The target is prostamide/prostaglandin F synthase from Percomorphaceae, in a sequence that may be one domain of the protein: MAKVDLAKVGKNVVKSADSGENVELQSLWQEQPVVLFFLRRFGCQVCRWMASEISKLEPDLRASGVSLVGVGPEEVGLQEFKEGGFFKGSIYVDDQKRCYKDLGFKRYTAISVVPAALGKKVRDISSKASAEGIQGNFSGDLLQSGGMLIVAKGGEKVLLHFIQDSPGDLVPLEDISKALGITASVKAGQKPVPSLTIVIKPMCDLMSDHHADASKVKGLVLVFAEERRLQDPCRKHWGRQTSHQLMSNFYHKNMEDNVFSSLKLLPIWFLFGE

The starting binder is a 69-residue minibinder: DDDDKFSEKLKKRIIKILKKAKNLDELRILIKELIEEIEKELNEEIEISIKLFVYIFLYNYYINYKLKQ

The predicted pose of the binder on its target:
Amino acid sequence: MAKVDLAKVGKNVVKSADSGENVELQSLWQEQPVVLFFLRRFGCQVCRWMASEISKLEPDLRASGVSLVGVGPEEVGLQEFKEGGFFKGSIYVDDQKRCYKDLGFKRYTAISVVPAALGKKVRDISSKASAEGIQGNFSGDLLQSGGMLIVAKGGEKVLLHFIQDSPGDLVPLEDISKALGITASVKAGQKPVPSLTIVIKPMCDLMSDHHADASKVKGLVLVFAEERRLQDPCRKHWGRQTSHQLMSNFYHKNMEDNVFSSLKLLPIWFLFGE
Amino acid sequence: DDDDKFSEKLKKRIIKILKKAKNLDELRILIKELIEEIEKELNEEIEISIKLFVYIFLYNYYINYKLKQ
């Protein structure tokens, strides 16, 4: 079993999302124990859902003198993540991914990530997140995996080191409480109970601009219509003539903001067979 | 365990598709067929965001594996 080198990982510099100041990671556990949640990426729907679930512990952590901290692997999507209110703890960025490497967090390949994305955990969490109005996108490093680190005050010992094996792996909330020796008031380890969630802003407001040649994106029409339904059901049935232009805007925006911008060789119609 | 078996079976199916496809058009058709088979096996529809994820990553892998430029 690999041993965590707190001295090494603690010297890595991370940037505060709030102040913009650079600090060493070890500064986060000098005065009190800390729960460090390492996200895959800020735009990940599953990660946003996990952040909201972990945040249910924030009042109990605060009452017990434990810090709650999130760390992202890059600034891409940070502002939207903060504005979405998915996480109640402090947020930092490790844009060199040095903490990720030192803690043994995994990276997927395309051949490994696709089966994982189709797994039951991801499908279940994606469904719950959508029902709760939690949206995601494809911005950022799609292959980075995350985990969790819980450190005792002063770095005296590692209370928990969790490495995600697949998307959707989340430490049960009661295991977090156990590692810290505290009693949590939230329900943990139970099957999720679906709750009705208020619909978030309609995506149609963002995609009503620009119309282009619809004949080139026939295969994308269905995909785009279903994506609008995931974010806002107010546009249940919109015509194929508008989908070409809306899909082009969606593709352009997403490819400019993420790793897929390196796929500059393929037009969107080719991806879906026009 | 059950997810592990599902994942290993799916990985083998994906590798078979990537070896069989002679071009991107054929790859698209094979991915579409795979998704439809999975939906039937699961008796549930796969969310569009997950389908899009599958297409994008398999195209990127195929390009890097066979069309590396």

The site on the target is a mostly greasy surface. At its center is a helical stretch running from Ala110 through Ile111, Val113, Val114, Pro115 and Ala117 to Leu118, and Phe138 and Leu142 lie beside it. Arg123 adds a positive charge at one edge, and Phe250, Phe260, Leu271 and Phe272 add more hydrophobic surface at another. The binder meets this site with three helices. Helix 1 contributes Phe6, Leu10, Lys11, Ile14 and Ile15. The loop before helix 3 contributes Glu44, which forms a salt bridge with the target's Arg123, and Ile46. Helix 3 supplies most of the rest, with Phe53, Val54 and Phe57 over the central stretch. Every structure and every outcome described here is a model's computed prediction, and none has been tested at the bench. Each round changes the best design so far and is compared with it.

Provided L52V is present, the binder's hold on the target is predicted to stay about the same. Position 52 is in helix 3, where Leu52 touches the target's Phe138, Phe250 and Phe272. Val52 keeps only Phe138, while the binder's Asn60 gains a contact with Phe260 as the pose shifts. Valine is the smaller side chain, which probably explains its shorter reach, and the new contact may make up for part of the loss. The starting binder remains the best design so far.

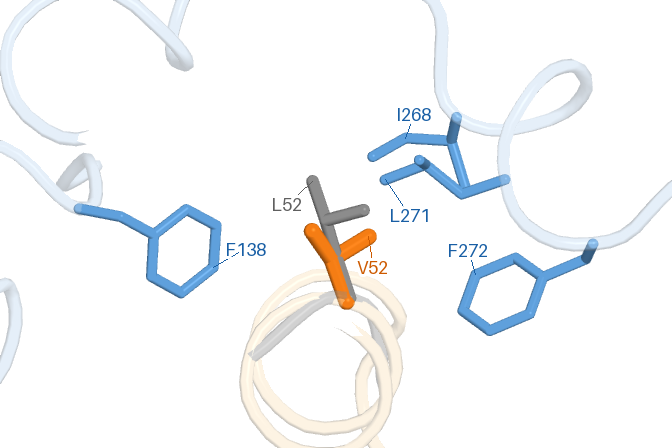
The L52V mutation near target residues Phe138, Ile268, Leu271 and Phe272, with the old side chain in gray, the new one in orange and the target's residues in blue. The close-ups each come from a single predicted structure, whose polar contacts are dashed; some don't hold up in repeat predictions, and the text doesn't count them.

It is D3V, L10F and F57Y together that are evaluated next, and the resulting binder is predicted to be a far looser binder of the target than the best design so far. In helix 1, Asp3 sits against the target's Lys120, and Leu10 against Pro115 and Leu118. In helix 3, Phe57 is buried among Ala110, Val113, Val114, Leu142, Leu143 and Phe260. The model cannot place the triple variant reliably, so there are no new contacts to compare. Tyrosine would bring a polar hydroxyl into a greasy pocket, which may contribute, but the three mutations cannot be separated. None is kept.

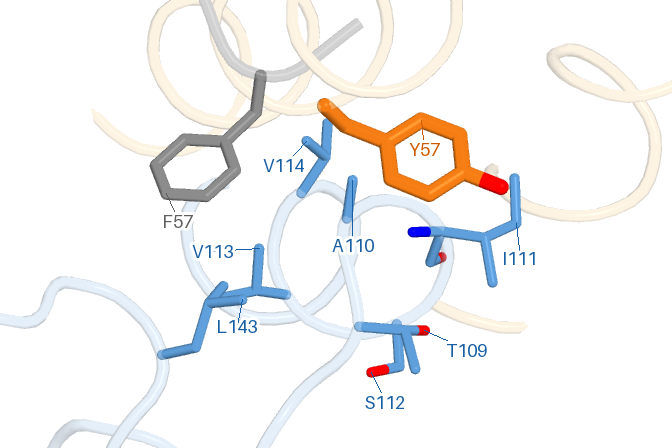
The F57Y mutation near target residues Thr109 to Val114 and Leu143.

For the binder in complex with the target, the S49E variant is predicted to be an affinity-enhancing change. Position 49 is near the start of helix 3, where Ser49 makes only slight contact with the target's Phe138. Glu49 reaches Gln45 and Gly136, and its side chain hydrogen-bonds to the backbone of Gly136. Elsewhere, the binder's Ile56 gains Leu263 and its Phe6 loses Gly119. The likely reason for the gain is that a longer, polar side chain can reach partners that serine cannot. S49E is carried forward.

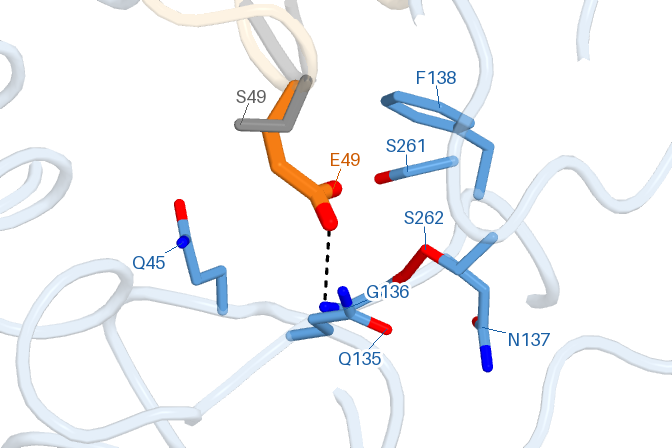
The S49E mutation near target residues Gln45, Gln135, Gly136, Asn137, Phe138, Ser261 and Ser262.

E47M is expected to weaken binding. Position 47 is in the loop just before helix 3. There Glu47 lies against the target's Ser126 and Ser127 and hydrogen-bonds to Ser130. Met47 only grazes these three serines, and the binder's Phe53 loses its contact with Leu142. A nonpolar methionine probably has little to hold it against such a polar patch. The mutation is dropped, and Glu47 stays.

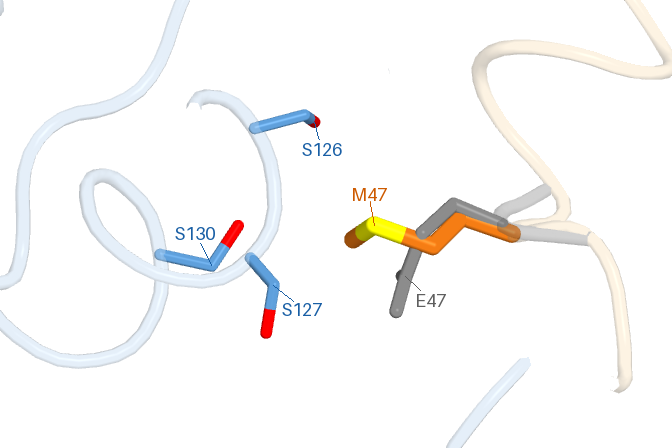
The E47M mutation near target residues Ser126, Ser127 and Ser130.

The effect of Y59Q, N60L and Y61R on binding, judged against the best design so far, is a predicted reduction. All three positions are in the second half of helix 3. Tyr59 has no steady target contact, and neither does Gln59. Asn60 has none either, while Leu60 lightly touches the target's Leu266. Tyr61 rests on Ala110, and so does Arg61. The one clear loss is elsewhere, where the binder's Ile56 gives up Leu263. These contacts explain the result only in part, and the three mutations cannot be told apart. None is carried forward.

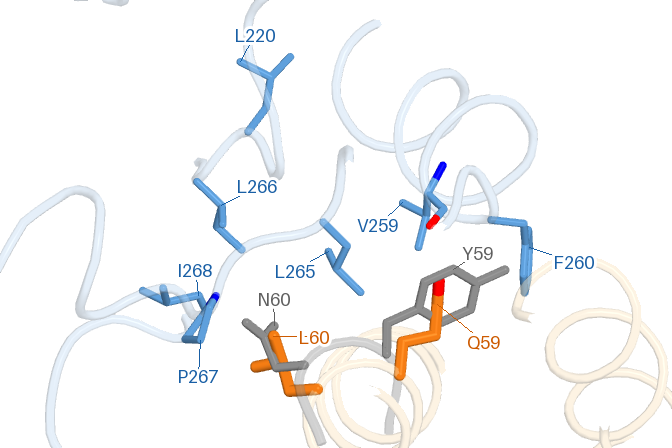
The Y59Q and N60L mutations near target residues Leu220, Val259, Phe260 and Leu265 to Ile268.

Provided E49F is present, the binder's hold on the target is predicted to loosen greatly. This round returns to position 49, where Glu49 touches the target's Gln45 and Gly136 and hydrogen-bonds to the Gly136 backbone. With Phe49, the model finds no reliable placement for the binder, so the new contacts are unknown. Phenylalanine's side chain cannot form that hydrogen bond, which may be part of the reason. Glu49 stays.

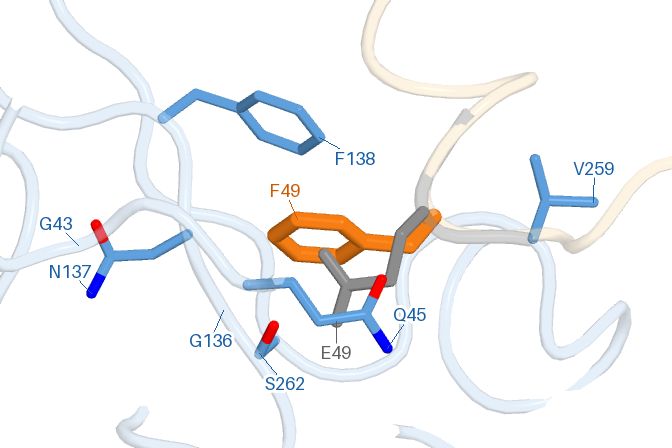
The E49F mutation near target residues Gly43, Gln45, Gly136, Asn137, Phe138, Val259 and Ser262.

It is E47P that is evaluated next, and the resulting binder is predicted to be a far tighter binder of the target than the best design so far. Glu47, in the loop, touches the target's Ser126 and Ser127 and hydrogen-bonds to Ser130. Pro47 gives up that bond and settles against Arg123 and Ser126. Two other contacts also go: the binder's Glu44 with Arg123, and its Ile56 with Leu263. The contact list therefore does not account for so large a gain. One possible reason is proline's rigidity, which could hold the loop in a shape suited to binding. E47P joins S49E in the best design so far.

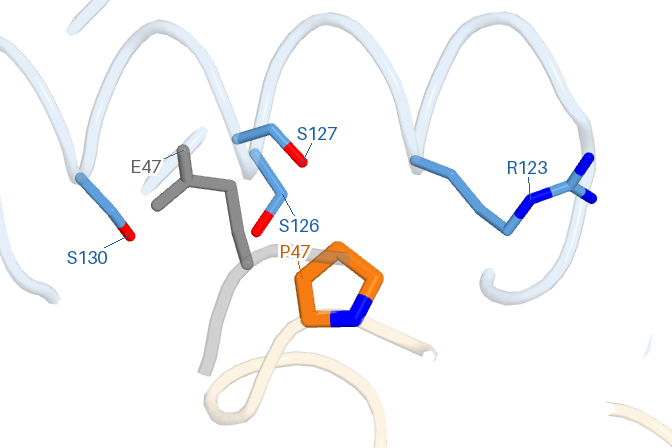
The E47P mutation near target residues Arg123, Ser126, Ser127 and Ser130.

For the binder in complex with the target, the variant with P47E, E49S and I56Q is predicted to carry a strongly affinity-reducing set of changes. The first two restore the starting residues at the loop and at the start of helix 3, and the third is farther along that helix. Pro47's contacts with the target's Arg123 and Ser126 give way to a light touch on Ser126, Ser127 and Ser130. Glu49 had Gln45, the Gly136 backbone and a salt bridge with Arg228, whereas Ser49 only brushes Phe138. Ile56 sat against Phe138 and Phe224, while Gln56 moves to Leu265 and Leu266 and hydrogen-bonds to the Leu266 backbone. The binder's Glu44, Tyr59 and Asn60 also gain contacts, so new contacts alone do not rescue the design. The loss of Glu49's charge may matter, but no single mutation can be blamed. All three are dropped.

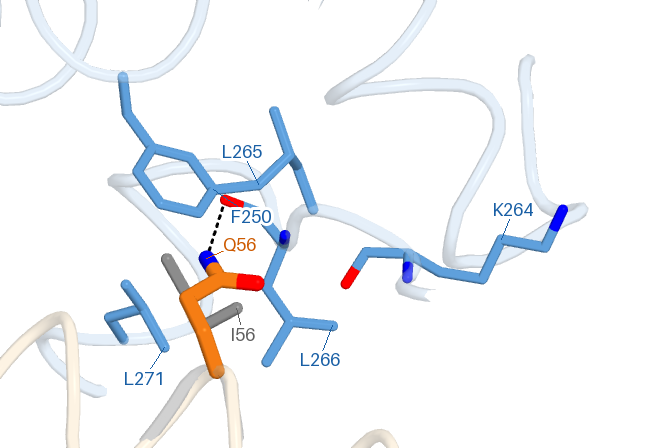
The I56Q mutation near target residues Phe250, Lys264, Leu265, Leu266 and Leu271.

Q69E is expected to leave binding about as it is. Position 69 is the binder's last residue, and neither Gln69 nor Glu69 has a steady contact with the target. The pose shifts a little, but the added negative charge probably has no close partner to attract or repel. Gln69 stays.

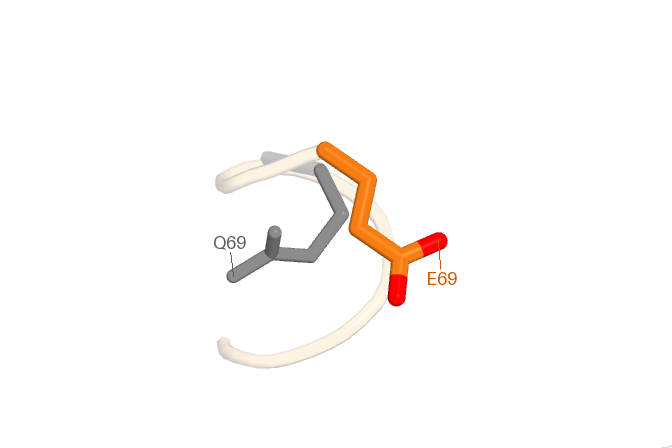
The Q69E mutation at the end of the binder, with no target residue close enough to be drawn.

The effect of Y65I on binding, judged against the best design so far, is predicted to be roughly neutral. Position 65 is near the end of helix 3, and neither Tyr65 nor Ile65 makes steady contact with the target. Replacing an aromatic ring with a smaller aliphatic side chain probably matters little where nothing is gripped. Tyr65 stays.

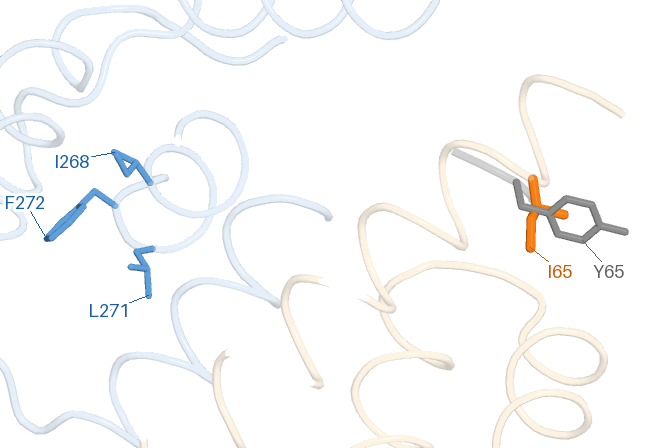
The Y65I mutation, with target residues Ile268, Leu271 and Phe272 the nearest drawn.

Provided R28T, K32R and E44D are present, the binder's hold on the target is predicted to loosen. The first two are in helix 2 and the third is in the loop before helix 3. Arg28 lies on the target's Val223, while Thr28 meets His244. Lys32 has a slight contact with Glu226, and Arg32 has a similarly slight one with His244. Asp44 keeps Glu44's salt bridge with Arg123 but comes close to the target's Asp124, which is also negative. The binder's Ile14 loses Pro115 as well. Repulsion between the two aspartates may contribute, though the round does not isolate it. None of the three is kept.

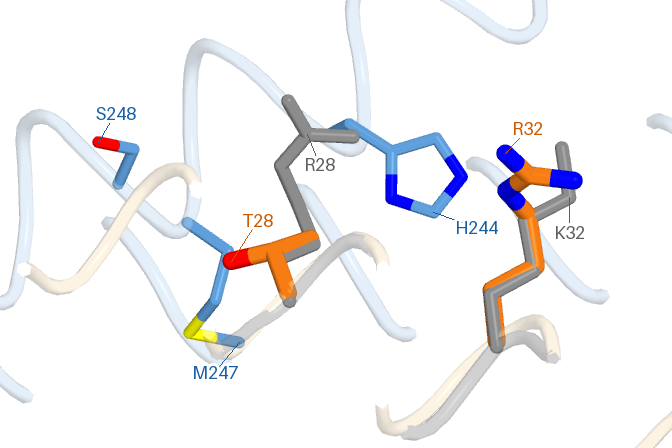
The R28T and K32R mutations near target residues His244, Met247 and Ser248.

It is I50L that is evaluated next, and the resulting binder is predicted to be about as tight a binder of the target as the best design so far. Position 50 is in the first part of helix 3, where Ile50 touches the target's Leu118, Val122, Arg123 and Ser126. Leu50 keeps all of these but Leu118. The two side chains are alike in size and greasiness, which probably explains the small effect. Ile50 stays.

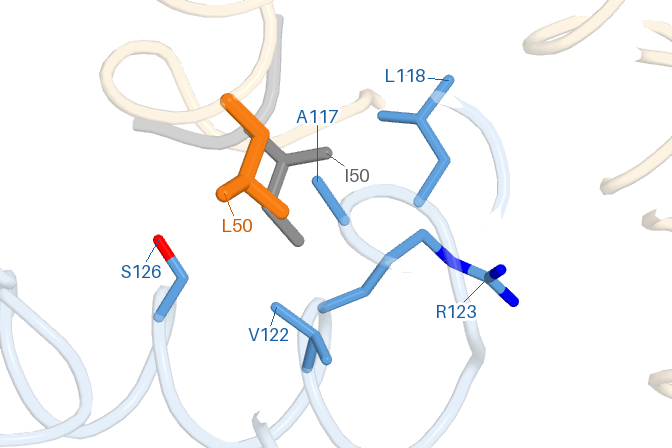
The I50L mutation near target residues Ala117, Leu118, Val122, Arg123 and Ser126.

For the binder in complex with the target, the variant with K11R, E49A and F53R is predicted to carry a strongly affinity-reducing set of changes. Lys11, in helix 1, touches the target's Ser112. Glu49 holds Gln45, the Gly136 backbone and Arg228. Phe53, in helix 3, is surrounded by Val113, Val114, Ala117, Phe138 and Leu142. The model cannot settle on a placement for the variant, so its contacts cannot be read. A charged arginine is probably a poor fit for the greasy pocket around position 53, but alanine at 49 also removes useful chemistry, and the round does not separate them. All three are dropped.

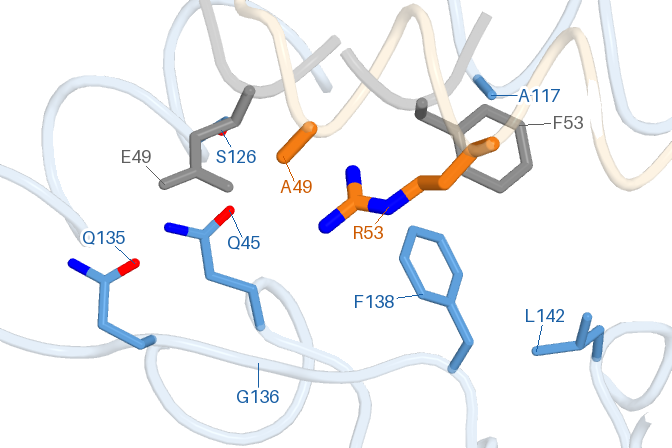
The E49A and F53R mutations near target residues Gln45, Ala117, Ser126, Gln135, Gly136, Phe138 and Leu142.

L52M, F57V and Y59F, all in helix 3, are together expected to improve binding. Leu52 touches the target's Phe138 and Phe224, and Met52 touches Phe138 and Phe272. Val57 keeps Phe57's contacts with Ala110, Val113, Val114 and Leu142 and loses only Leu263. Tyr59 leans on Leu220, while Phe59 lightly touches Met247. The binder's Ile50 gains Ala117, and its Phe53 loses Val114. All three new side chains are nonpolar, which suits a greasy surface, but the contacts do not show which mutation brings the gain. All three are carried forward with S49E and E47P.

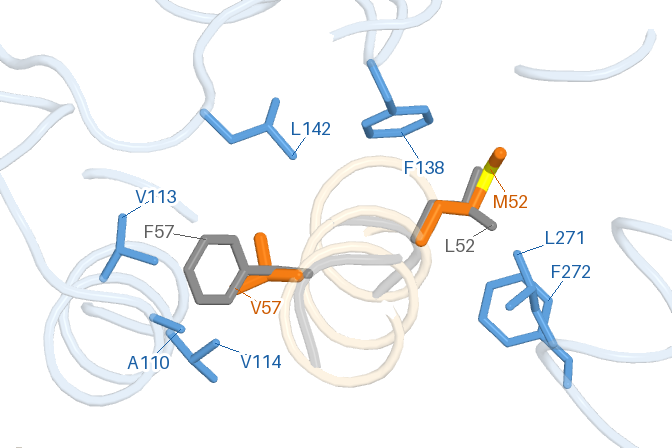
The L52M and F57V mutations near target residues Ala110, Val113, Val114, Phe138, Leu142, Leu271 and Phe272.

The effect of E36K, Y55R and I56V on binding, judged against the best design so far, is predicted to be roughly neutral. Position 36, in helix 2, has no steady target contact with either residue. In helix 3, Tyr55 lies against the target's Leu271 and Phe272, while Arg55 touches them only lightly, along with Glu274. Ile56 meets Phe138, and Val56 meets both Phe138 and Phe272. The contact gained at 56 may offset the weaker one at 55. None of the three is adopted.

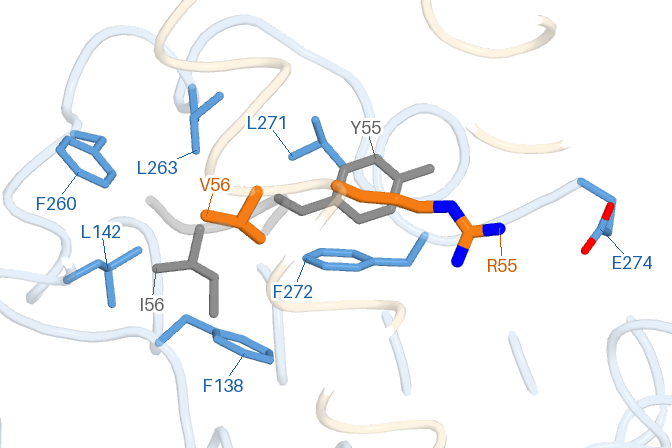
The Y55R and I56V mutations near target residues Phe138, Leu142, Phe260, Leu263, Leu271, Phe272 and Glu274.

Provided K11E, I14V and I56V are present, the binder's hold on the target is predicted to stay about the same. In helix 1, Lys11 rests on the target's Ile111, and Glu11 rests on Ile111 and Pro115. Ile14 touches Val114 and Pro115, and the shorter Val14 keeps only Val114. In helix 3, Val56 keeps Ile56's contact with Phe138 and adds Leu220, while the binder's Val57 loses Val114. Small gains and losses probably cancel, as the valines remain greasy like the isoleucines they replace. The best design so far is unchanged.

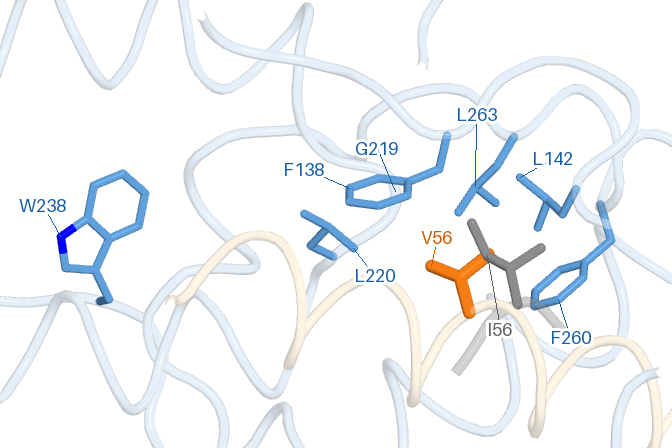
The I56V mutation near target residues Phe138, Leu142, Gly219, Leu220, Trp238, Phe260 and Leu263.

It is I63T that is evaluated next, and the resulting binder is predicted to be about as tight a binder of the target as the best design so far. Position 63 is late in helix 3, and neither Ile63 nor Thr63 has a steady contact with the target. A switch from greasy to polar probably costs little at a position that does not take part in the interface. Ile63 stays.

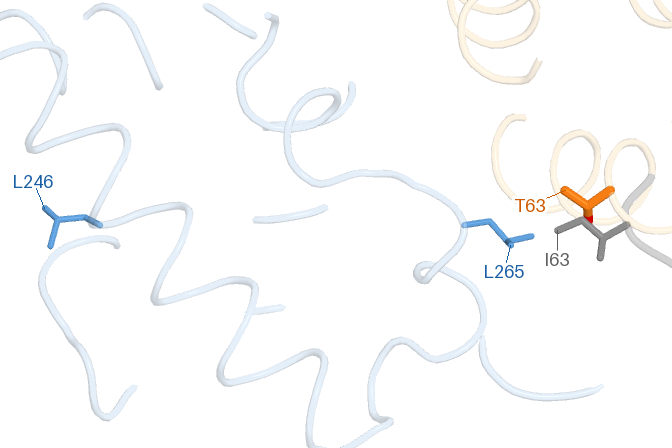
The I63T mutation, with target residues Leu246 and Leu265 the nearest drawn.

The best design overall is the one carrying E47P, S49E, L52M, F57V and Y59F, and it is predicted to bind far more tightly than the starting binder: DDDDKFSEKLKKRIIKILKKAKNLDELRILIKELIEEIEKELNEEIPIEIKMFVYIVLFNYYINYKLKQ

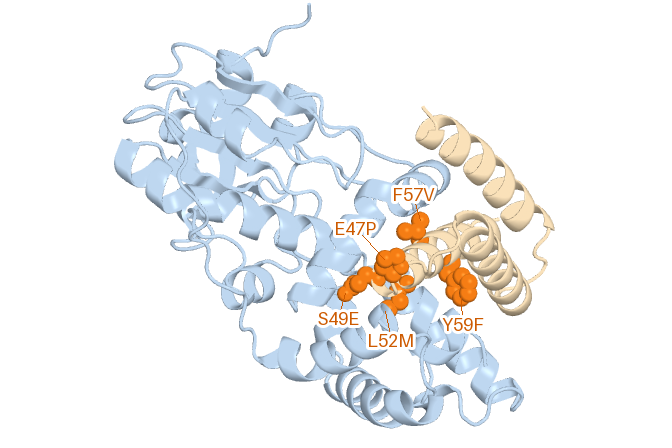
The whole final complex, with the target in pale blue, the binder in pale orange and the side chains that differ from the start shown as orange spheres.

Taken together, the predictions favor a binder that covers the target's central greasy stretch with nonpolar side chains and places polar ones only where they find a partner. In helix 1, Leu10 and Ile14 sit on Val114, Pro115 and Leu118. Valine is tolerated at 14, while phenylalanine at 10 appears only in a failed combination. In helix 3, position 50 accepts isoleucine or leucine, and position 52 accepts leucine, valine or methionine. Position 56 accepts isoleucine or valine, and its one polar replacement, glutamine, belongs to a losing set. Phe53 fills the pocket between Val113 and Leu142, and arginine there is best avoided, though it was tried only alongside other changes. At 57, valine is part of a gain and tyrosine part of a loss, so a nonpolar side chain looks safer.

The clearest single lessons are at 47 and 49. Position 47 favors proline, with glutamate second and methionine worse. Position 49 favors glutamate, which can reach Gln45 and the Gly136 backbone. Serine is weaker there, phenylalanine much weaker, and alanine appears only in a failed set. At 44, glutamate pairs with Arg123, while the shorter aspartate may sit too close to Asp124. Positions 63, 65 and 69 lie outside the interface, and the changes tried there make little predicted difference.